The target was a C-type cytochrome from Arcobacteraceae.

Target sequence: MAVSDATESASAKVAAAAPSINAQALFGACAGCHGQNGEKPALGKSQVIQGWDKAKVIEALNGYKDGSYGGVMKGVMKGQVATKSDAEIDALAEFISNL

Starting antibody Fv, numbered sequentially along each chain: VH: QVQLQQSGAELVKPGASVKLSCKASGYISPIALYYWVKQRPGQGLEWIGEIVSVIDLRNFNEKFKSKATLTVDKSSSTAYMQLSSLTSEDSAVYYCTRASADTYWGQGTLVTVSA VL: DIQMTQSPASLSVSVGETVTITCRASENIDNHLAWYQQKQGKSPQLLVYAGSRLDDGVPSRFSGSGSGTQYSLKINSLQSEDFGSYYCQHGGEESTTFGGGTKLEIK

Predicted structure:
């Protein structure tokens, strides 16, 4: 079953071409505010992210990157994710969704 | 483990200013929110305001906006609150908190405003 | 501005009883609600965060519940060390608001 070559190829190439992305290590910086399992409200203010599915996490992380998501504290999260590649965001979202 | 050590008790005269400190040790994350809480004797907790350590963002309870000034010295991991134009209504215990994944409270600083 | 209305203001109960303290927010706060215990002369201590999650080390006789604008802290089988003051707290985007507090005294 072929997903569009651009979309599925990009996702598949990201997964295959980045076998060394360590999502657990990437999450380490996030855990300082979100908790080791995403179970804490960051800075006492965020939603708890434990239980979010992958698509929701991707939408939020990309929204933080482009400034379209988040409240008055969004600048903090933008600083955390601004330099992450699409491959890193995908790996991180997969990791978070299994918390 | 994070510990917050607040500065010692203050006895000050009306009209003066005081600067309270809150030093964090053992903290885990460079990103944190500090907020301060006032408690008059026998009364409840009253939020004064907050400051985020990595972006220069401050939010205040409107009641305290002209009373309190919040700063953070990142190199010493110390938050400060200056209270100005003190009156007897400012006599209270002042708590500092630091939030990242967890929230920690300092031991409180007693400020007594007395002529 | 979000107002937090906490009730009751005080409560006198015996060891072994079950206690419920409530907070009502003036608007939906989406479980951005914590409960604190404060013993005489001490700093507040977190009991519950995110509406219903127990902080580490908090005895299981404490539980938080609610959603939207209505939240409760329940203490089953009250122990003598549970007396003191209790506060709900909303951590909003631009502000933090405490409820007025509940003084829990042993009868």
């Amino acid at each position: 079953m072929a997903v569009s070559d651009a979309t599925e190829s990009a996702s598949a190439k990201v997964a295959a071409a980045a076998p060394s992305i360590n999502a657990q290590a990437l999450f380490g910086a996030c855990a300082g505010c979100h908790g080791q399992n995403g179970e804490k409200p960051a800075l006492g203010k965020s939603q708890v992210i434990q239980g979010w599915d992958k698509a929701k996490v991707i939408e939020a992380l990309n929204g933080y990157k482009d400034g379209s998501y988040g409240g008055v504290m969004k600048g903090v999260m933008k600083g955390q994710v601004a330099t992450k590649s699409d491959a890193e965001i995908d790996a991180l979202a997969e990791f978070i969704s299994n918390l | 483990q994070v510990q917050l050590q607040q500065s010692g008790a203050e006895l000050v005269k009306p009209g003066a200013s005081v600067k309270l400190s809150c030093k964090a040790s053992g903290y885990i994350s460079p990103i944190a929110l500090y907020y301060w809480v006032k408690q008059r004797p026998g009364q409840g907790l009253e939020w004064i305001g907050e400051i985020v350590s990595v972006i220069d963002l401050r939010n205040f309870n409107e009641k305290f906006k002209s009373k309190a000034t919040l700063t953070v010295d990142k190199s010493s991991s110390t938050a400060y609150m200056q209270l100005s134009s003190l009156t007897s209504e400012d006599s209270a215990v002042y708590y500092c908190t630091r939030a990242s994944a967890d929230t920690y409270w300092g031991q409180g600083t007693l400020v007594t405003v007395s002529a | 501005d979000i107002q937090m209305t906490q009730s009751p203001a005080s409560l006198s109960v015996s060891v072994g009883e079950t206690v419920t303290i409530t907070c009502r927010a003036s608007e939906n706060i989406d479980n951005h609600l914590a409960w604190y215990q404060q013993k005489q002369g001490k700093s507040p201590q977190l009991l519950v965060y995110a509406g219903s999650r127990l902080d580490d080390g908090v005895p299981s006789r404490f539980s938080g519940s609610g959603s939207g604008t209505q939240y409760s802290l329940k203490i089953n089988s009250l122990q003598s060390e549970d007396f003191g003051s209790y506060y709900c707290q909303h951590g909003g985007e631009e502000s933090t608001t405490f409820g007025g507090g509940t003084k829990l005294e042993i009868k």

All structures and binding outcomes here were predicted by computation, and none came from an assay.

The first mutant, heavy-chain S100Y with light-chain E93A, was predicted to bind far worse and was dropped. The serine had made a backbone-to-backbone hydrogen bond with target L43, and the glutamate had rested against target G71. The mutant could not be placed reliably on the target. A tyrosine may have been too bulky where the backbones met, but neither substitution was tested alone.

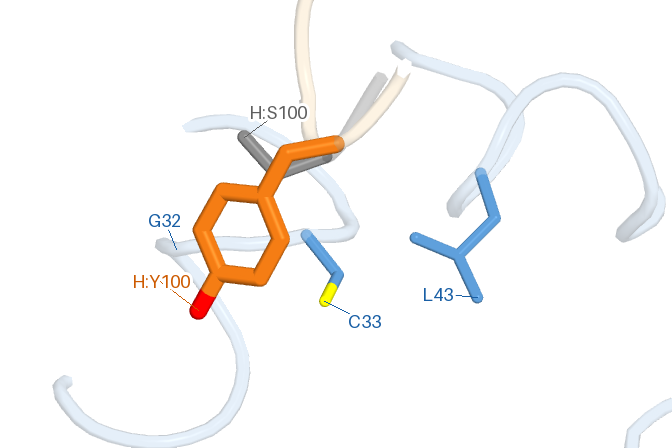
Heavy-chain S100Y near target G32, C33 and L43, with the old side chain gray, the new one orange and target residues blue. The close-ups each come from a single predicted structure, whose polar contacts are dashed; the text follows the consensus of the predictions, so the two can differ.

The mutant with heavy-chain S29F and L57Q showed better predicted binding and became the best design so far. The serine had only grazed target G32, whereas the phenylalanine lay against both G32 and C33. The glutamine contacted target V72 instead of the leucine's partner, M73, and several neighboring contacts shifted. Burying an aromatic face against a helix was a plausible source of the gain, though the two changes came together.

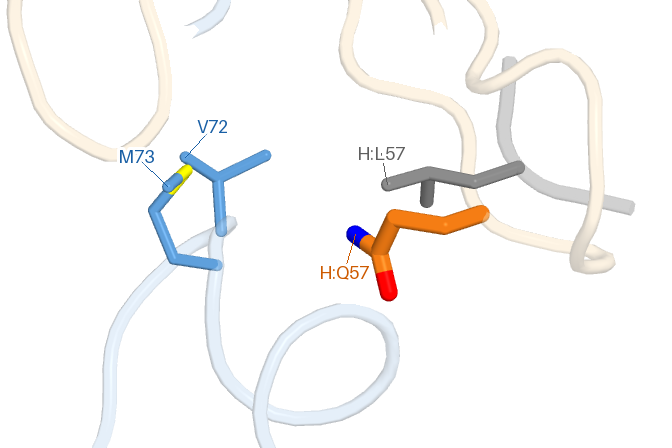
Heavy-chain L57Q beside target V72 and M73.

With light-chain R53Y and D56S, predicted affinity held about level, and neither was kept. The tyrosine preserved the arginine's packing against target V48 but lost its hydrogen bond to Q50, while the serine gave up a salt bridge to target K40. Both polar contacts therefore looked dispensable, although new packing elsewhere may have compensated.

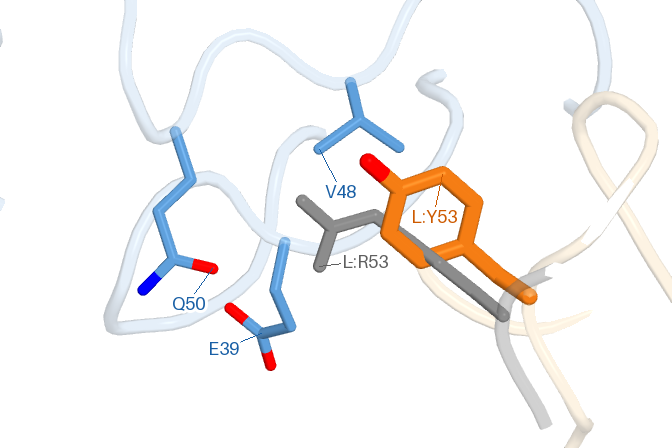
Light-chain R53Y with target E39, V48 and Q50.

The complex carrying heavy-chain A32R and L33P was modelled as far weaker than that of the best design so far. The alanine had brushed target L43 and the leucine had packed against it, but the mutant had no dependable binding geometry to inspect. Either a long, charged arginine or a backbone-constraining proline could have disturbed CDR-H1.

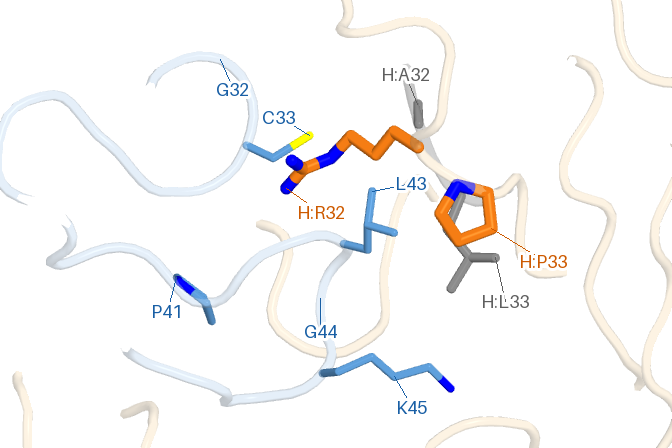
Heavy-chain A32R and L33P laid onto the earlier design's pose, near target G32, C33, P41, L43, G44 and K45.

Making light-chain D55Y would probably have left binding much as it was, according to the prediction, so the aspartate stayed. Both residues only skimmed target K40, which in the best design so far paired with light-chain D56, so there was apparently little to lose. New backbone hydrogen bonds elsewhere, to target K45 and S46, brought no net benefit.

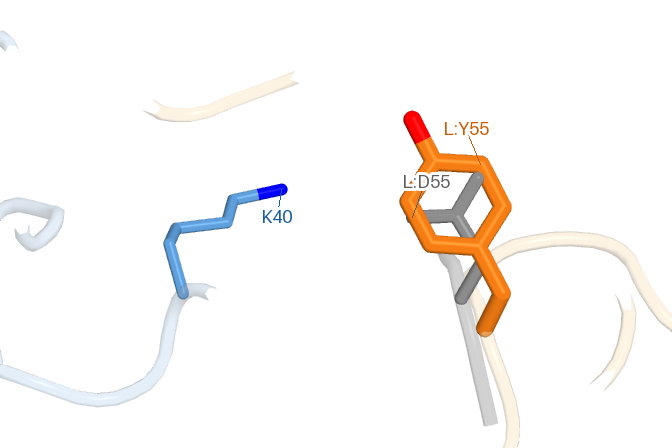
Light-chain D55Y beside target K40.

The expected effect of heavy-chain S100T with light-chain G91S was neither stronger nor weaker binding, and the pair was set aside. Threonine kept the backbone hydrogen bond to target L43, suggesting that a small branched side chain fitted there. The new serine bonded to the backbone of target G44, and target K40 switched its salt bridge from light-chain D56 to D55.

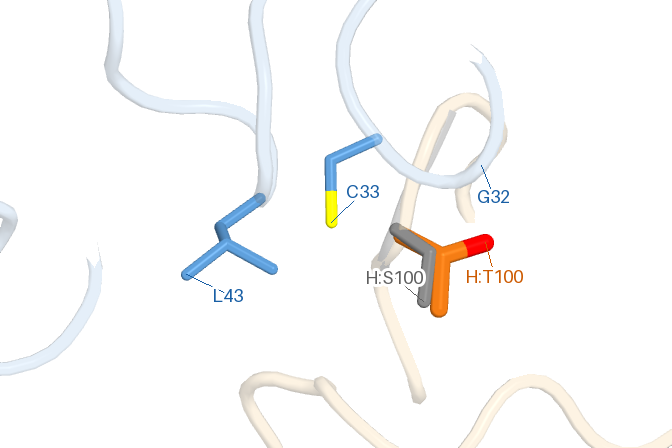
Heavy-chain S100T with target G32, C33 and L43.

The light-chain Y49F mutant brought no predicted gain or loss and was not retained. Removing this framework residue's hydroxyl removed a hydrogen bond to the backbone of target E39, but the ring still lay against target K40, P41 and V48. The ring seemed to be the useful part.

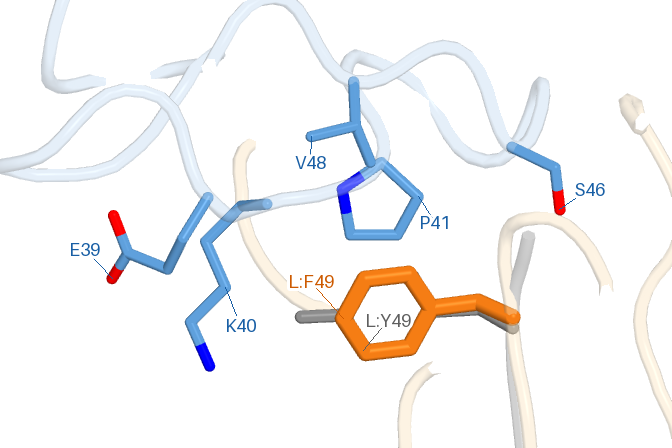
Light-chain Y49F among target E39, K40, P41, S46 and V48.

The mutant with heavy-chain E50L and A99T showed poorer computed binding and was discarded. The glutamate had formed a salt bridge with target K45, which the leucine scarcely reached. Threonine contacted target L43 just as alanine had. Depriving the lysine of its countercharge was the likelier cause, although the threonine and several shifted light-chain contacts could have contributed.

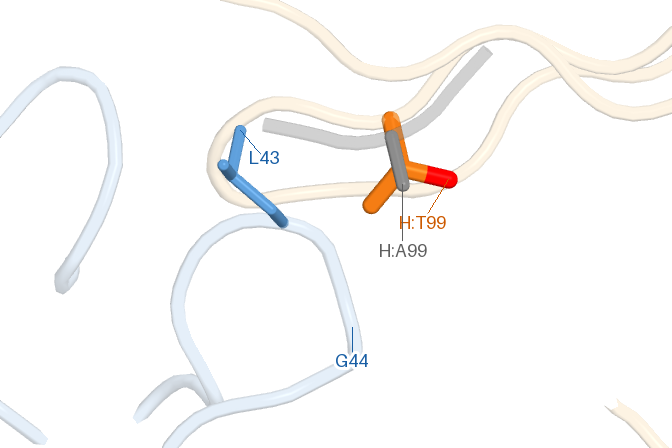
Heavy-chain A99T beside target L43 and G44.

As a result of heavy-chain Q57L and light-chain G91S, predicted affinity increased, and both were carried forward. The restored leucine made less contact with target V72 than the glutamine had. The serine, replacing a glycine that had hardly reached target K45, again hydrogen-bonded to the G44 backbone, and target K40 again moved to light-chain D55. That hydrogen bond may have helped, but G91S had brought no gain alongside heavy-chain S100T, so the credit belonged to the pair.

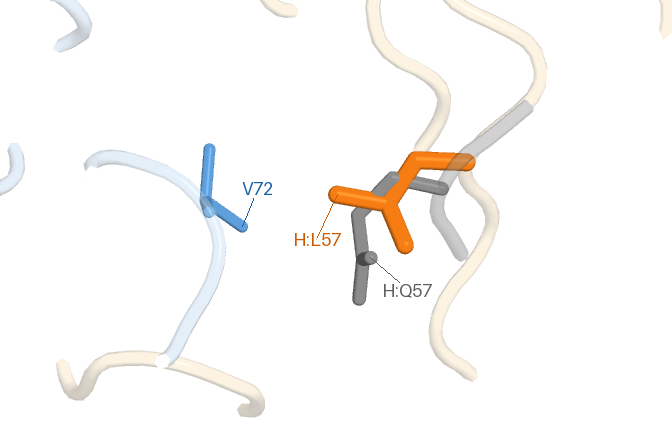
Heavy-chain Q57L beside target V72.

The complex with heavy-chain F29H was modelled as about as tight as that of the best design so far, and phenylalanine stayed. Histidine kept the contact with target G32 and lost that with C33, while heavy-chain I31 and V54 picked up target L43 and V76, respectively. A smaller, more polar ring apparently sufficed.

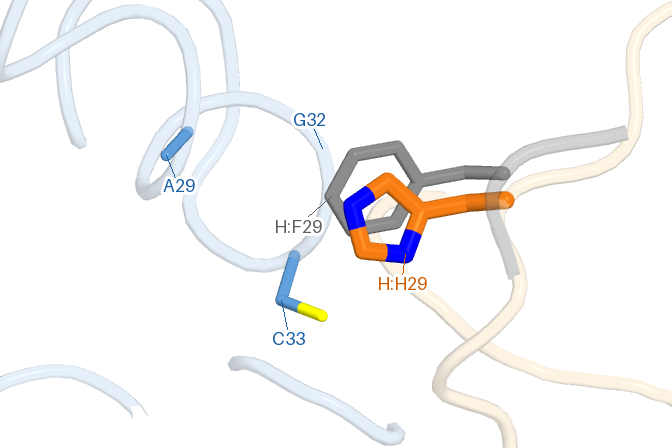
Heavy-chain F29H with target A29, G32 and C33.

Had heavy-chain S100T and light-chain R53E been adopted, predicted binding would have suffered. Threonine again preserved the backbone bond to target L43, but glutamate lost the arginine's contacts with target V48 and Q50 and found no stable replacement. Since tyrosine had earlier been tolerated without the Q50 bond, the likelier problem was lost V48 packing, or a negative charge near target E39.

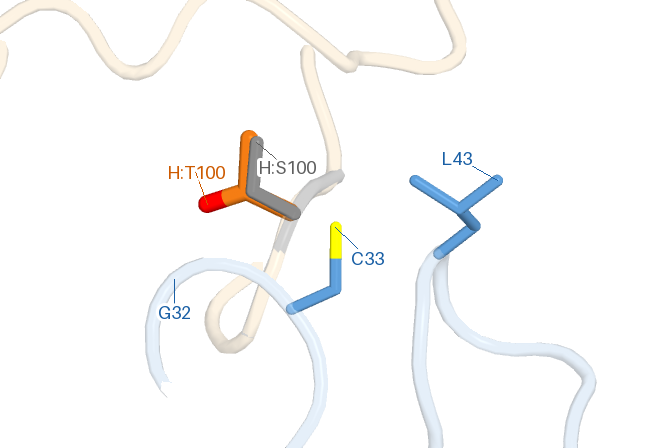
Heavy-chain S100T near target G32, C33 and L43.

The expected effect of heavy-chain A99P with light-chain G92S was weaker binding, so neither went forward. Each kept its predecessor's contact, proline against target L43 and serine through a backbone hydrogen bond to target K45. However, heavy-chain S100 lost its bond to target L43, heavy-chain A101 left target K40, and light-chain Y49 lost its bond to target E39. Proline may have bent CDR-H3 away from the shape that matched the target's backbone.

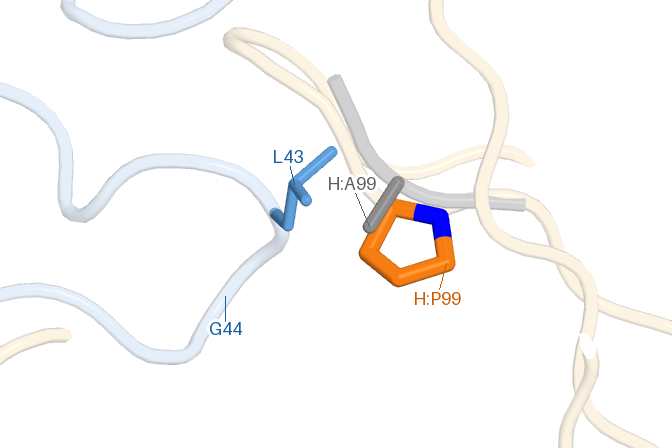
Heavy-chain A99P beside target L43 and G44.

The light-chain D55E mutant was predicted to bind neither better nor worse, and the substitution was not kept. Both acids formed a salt bridge with target K40, whose flexible side chain presumably accommodated the extra methylene.

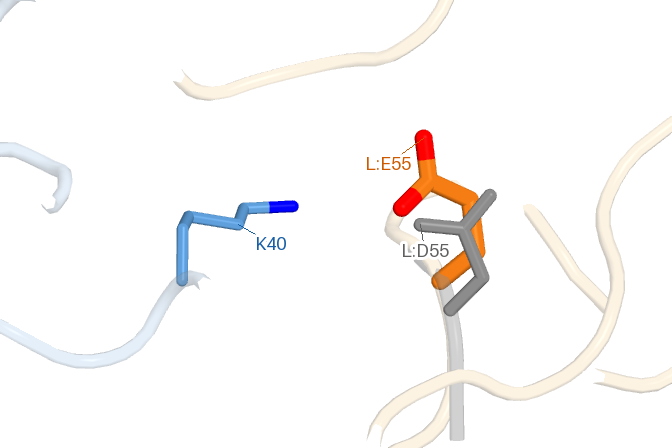
Light-chain D55E beside target K40.

The mutant combining heavy-chain I31F and light-chain Y49L showed much poorer predicted binding and was dropped. Phenylalanine contacted target V76 and Q80 in place of the isoleucine's partner, C33. Leucine kept target P41 but lost both the K40 packing and the E39 backbone bond. Since light-chain Y49F had shed that bond harmlessly, the suspects were the missing ring at that position and the displaced heavy-chain contact, in unknown proportions.

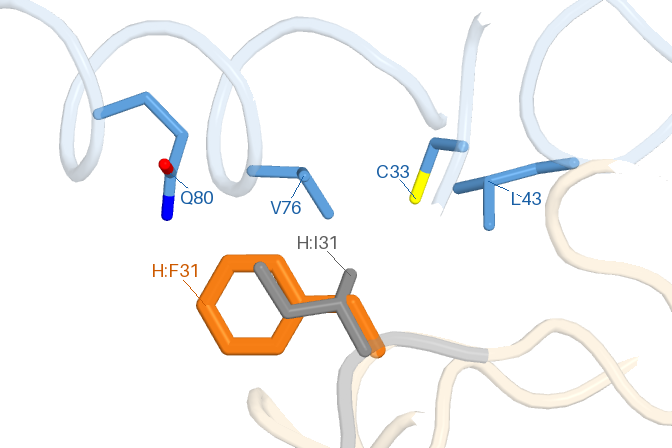
Heavy-chain I31F among target C33, L43, V76 and Q80.

With heavy-chain I31K alone, computed affinity decreased, and isoleucine was retained. Like phenylalanine, lysine left target C33 for V76 and Q80. This suggested that the site suited a compact, branched hydrophobe, and that reaching the neighboring helix with a longer side chain was a poor exchange.

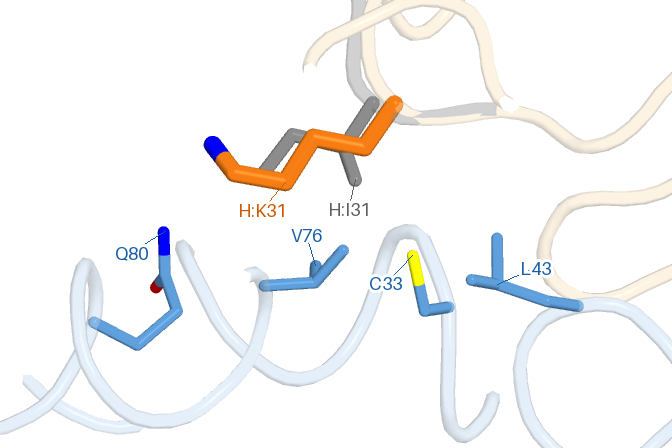
Heavy-chain I31K among target C33, L43, V76 and Q80.

The complex with light-chain G92T was modelled as tighter than that of the best design so far, and the substitution was kept. Threonine made the same backbone hydrogen bond to target K45 as glycine. The differences lay elsewhere: light-chain E93 gained hydrogen bonds to the backbone of target G71 and M73, and heavy-chain L33 gained packing against that methionine. Replacing a flexible glycine with a branched residue may have settled CDR-L3 into a shape that presented the glutamate better.

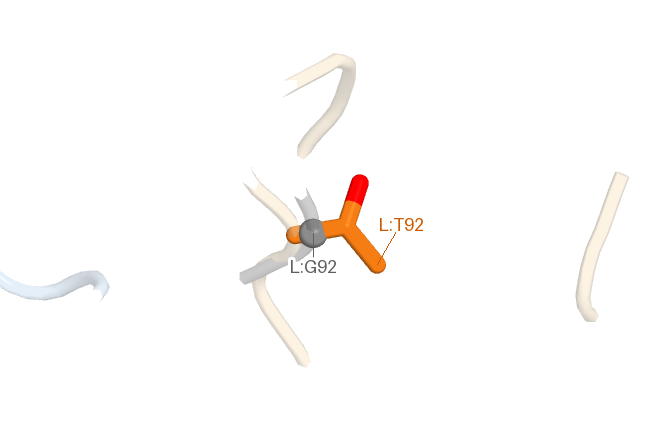
Light-chain G92T, with no target residue close enough to be drawn.

That mutant was the best design overall and was predicted to bind far better than the starting antibody. It carried heavy-chain S29F and light-chain G91S and G92T, with heavy-chain position 57 back at its original leucine.

Final sequence: VH: QVQLQQSGAELVKPGASVKLSCKASGYIFPIALYYWVKQRPGQGLEWIGEIVSVIDLRNFNEKFKSKATLTVDKSSSTAYMQLSSLTSEDSAVYYCTRASADTYWGQGTLVTVSA VL: DIQMTQSPASLSVSVGETVTITCRASENIDNHLAWYQQKQGKSPQLLVYAGSRLDDGVPSRFSGSGSGTQYSLKINSLQSEDFGSYYCQHSTEESTTFGGGTKLEIK

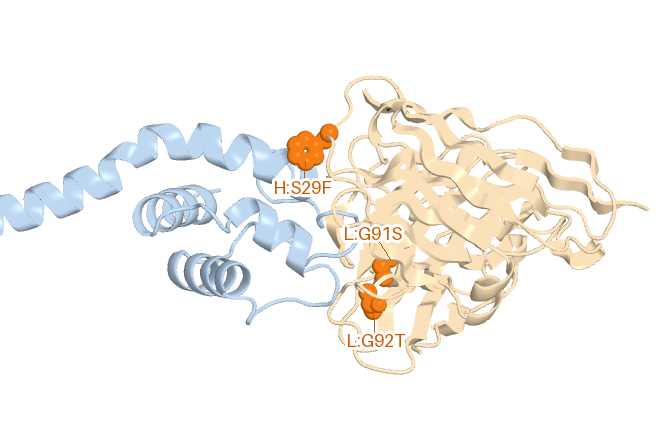
The whole final complex, with the target pale blue, the binder pale orange and side chains that differ from the start as orange spheres.

Taken together, the predictions favored a binder that gripped the target loop from E39 to Q50 and met both its lysines with acids: heavy-chain E50 for target K45, and heavy-chain D102 plus an acid at light-chain 55 for target K40. They favored an aromatic ring at light-chain 49 and a side chain able to reach target V48 at light-chain 53. Small residues at heavy-chain 99 to 101 suited the backbone pairing with target L43 and G32, while serine and threonine at light-chain 91 and 92 sat against target K45, with light-chain E93 bonding to the target backbone from G71 to M73. Against target G32 and C33, the preferred arrangement was a ring at heavy-chain 29 and isoleucine at heavy-chain 31.

The predictions argued most directly against lysine at heavy-chain 31. With less certainty, because the substitutions came in pairs, they disfavored large aromatics at heavy-chain 31 and 100, arginine at heavy-chain 32, proline at heavy-chain 33 or 99, loss of the acid at heavy-chain 50, leucine at light-chain 49 and glutamate at light-chain 53.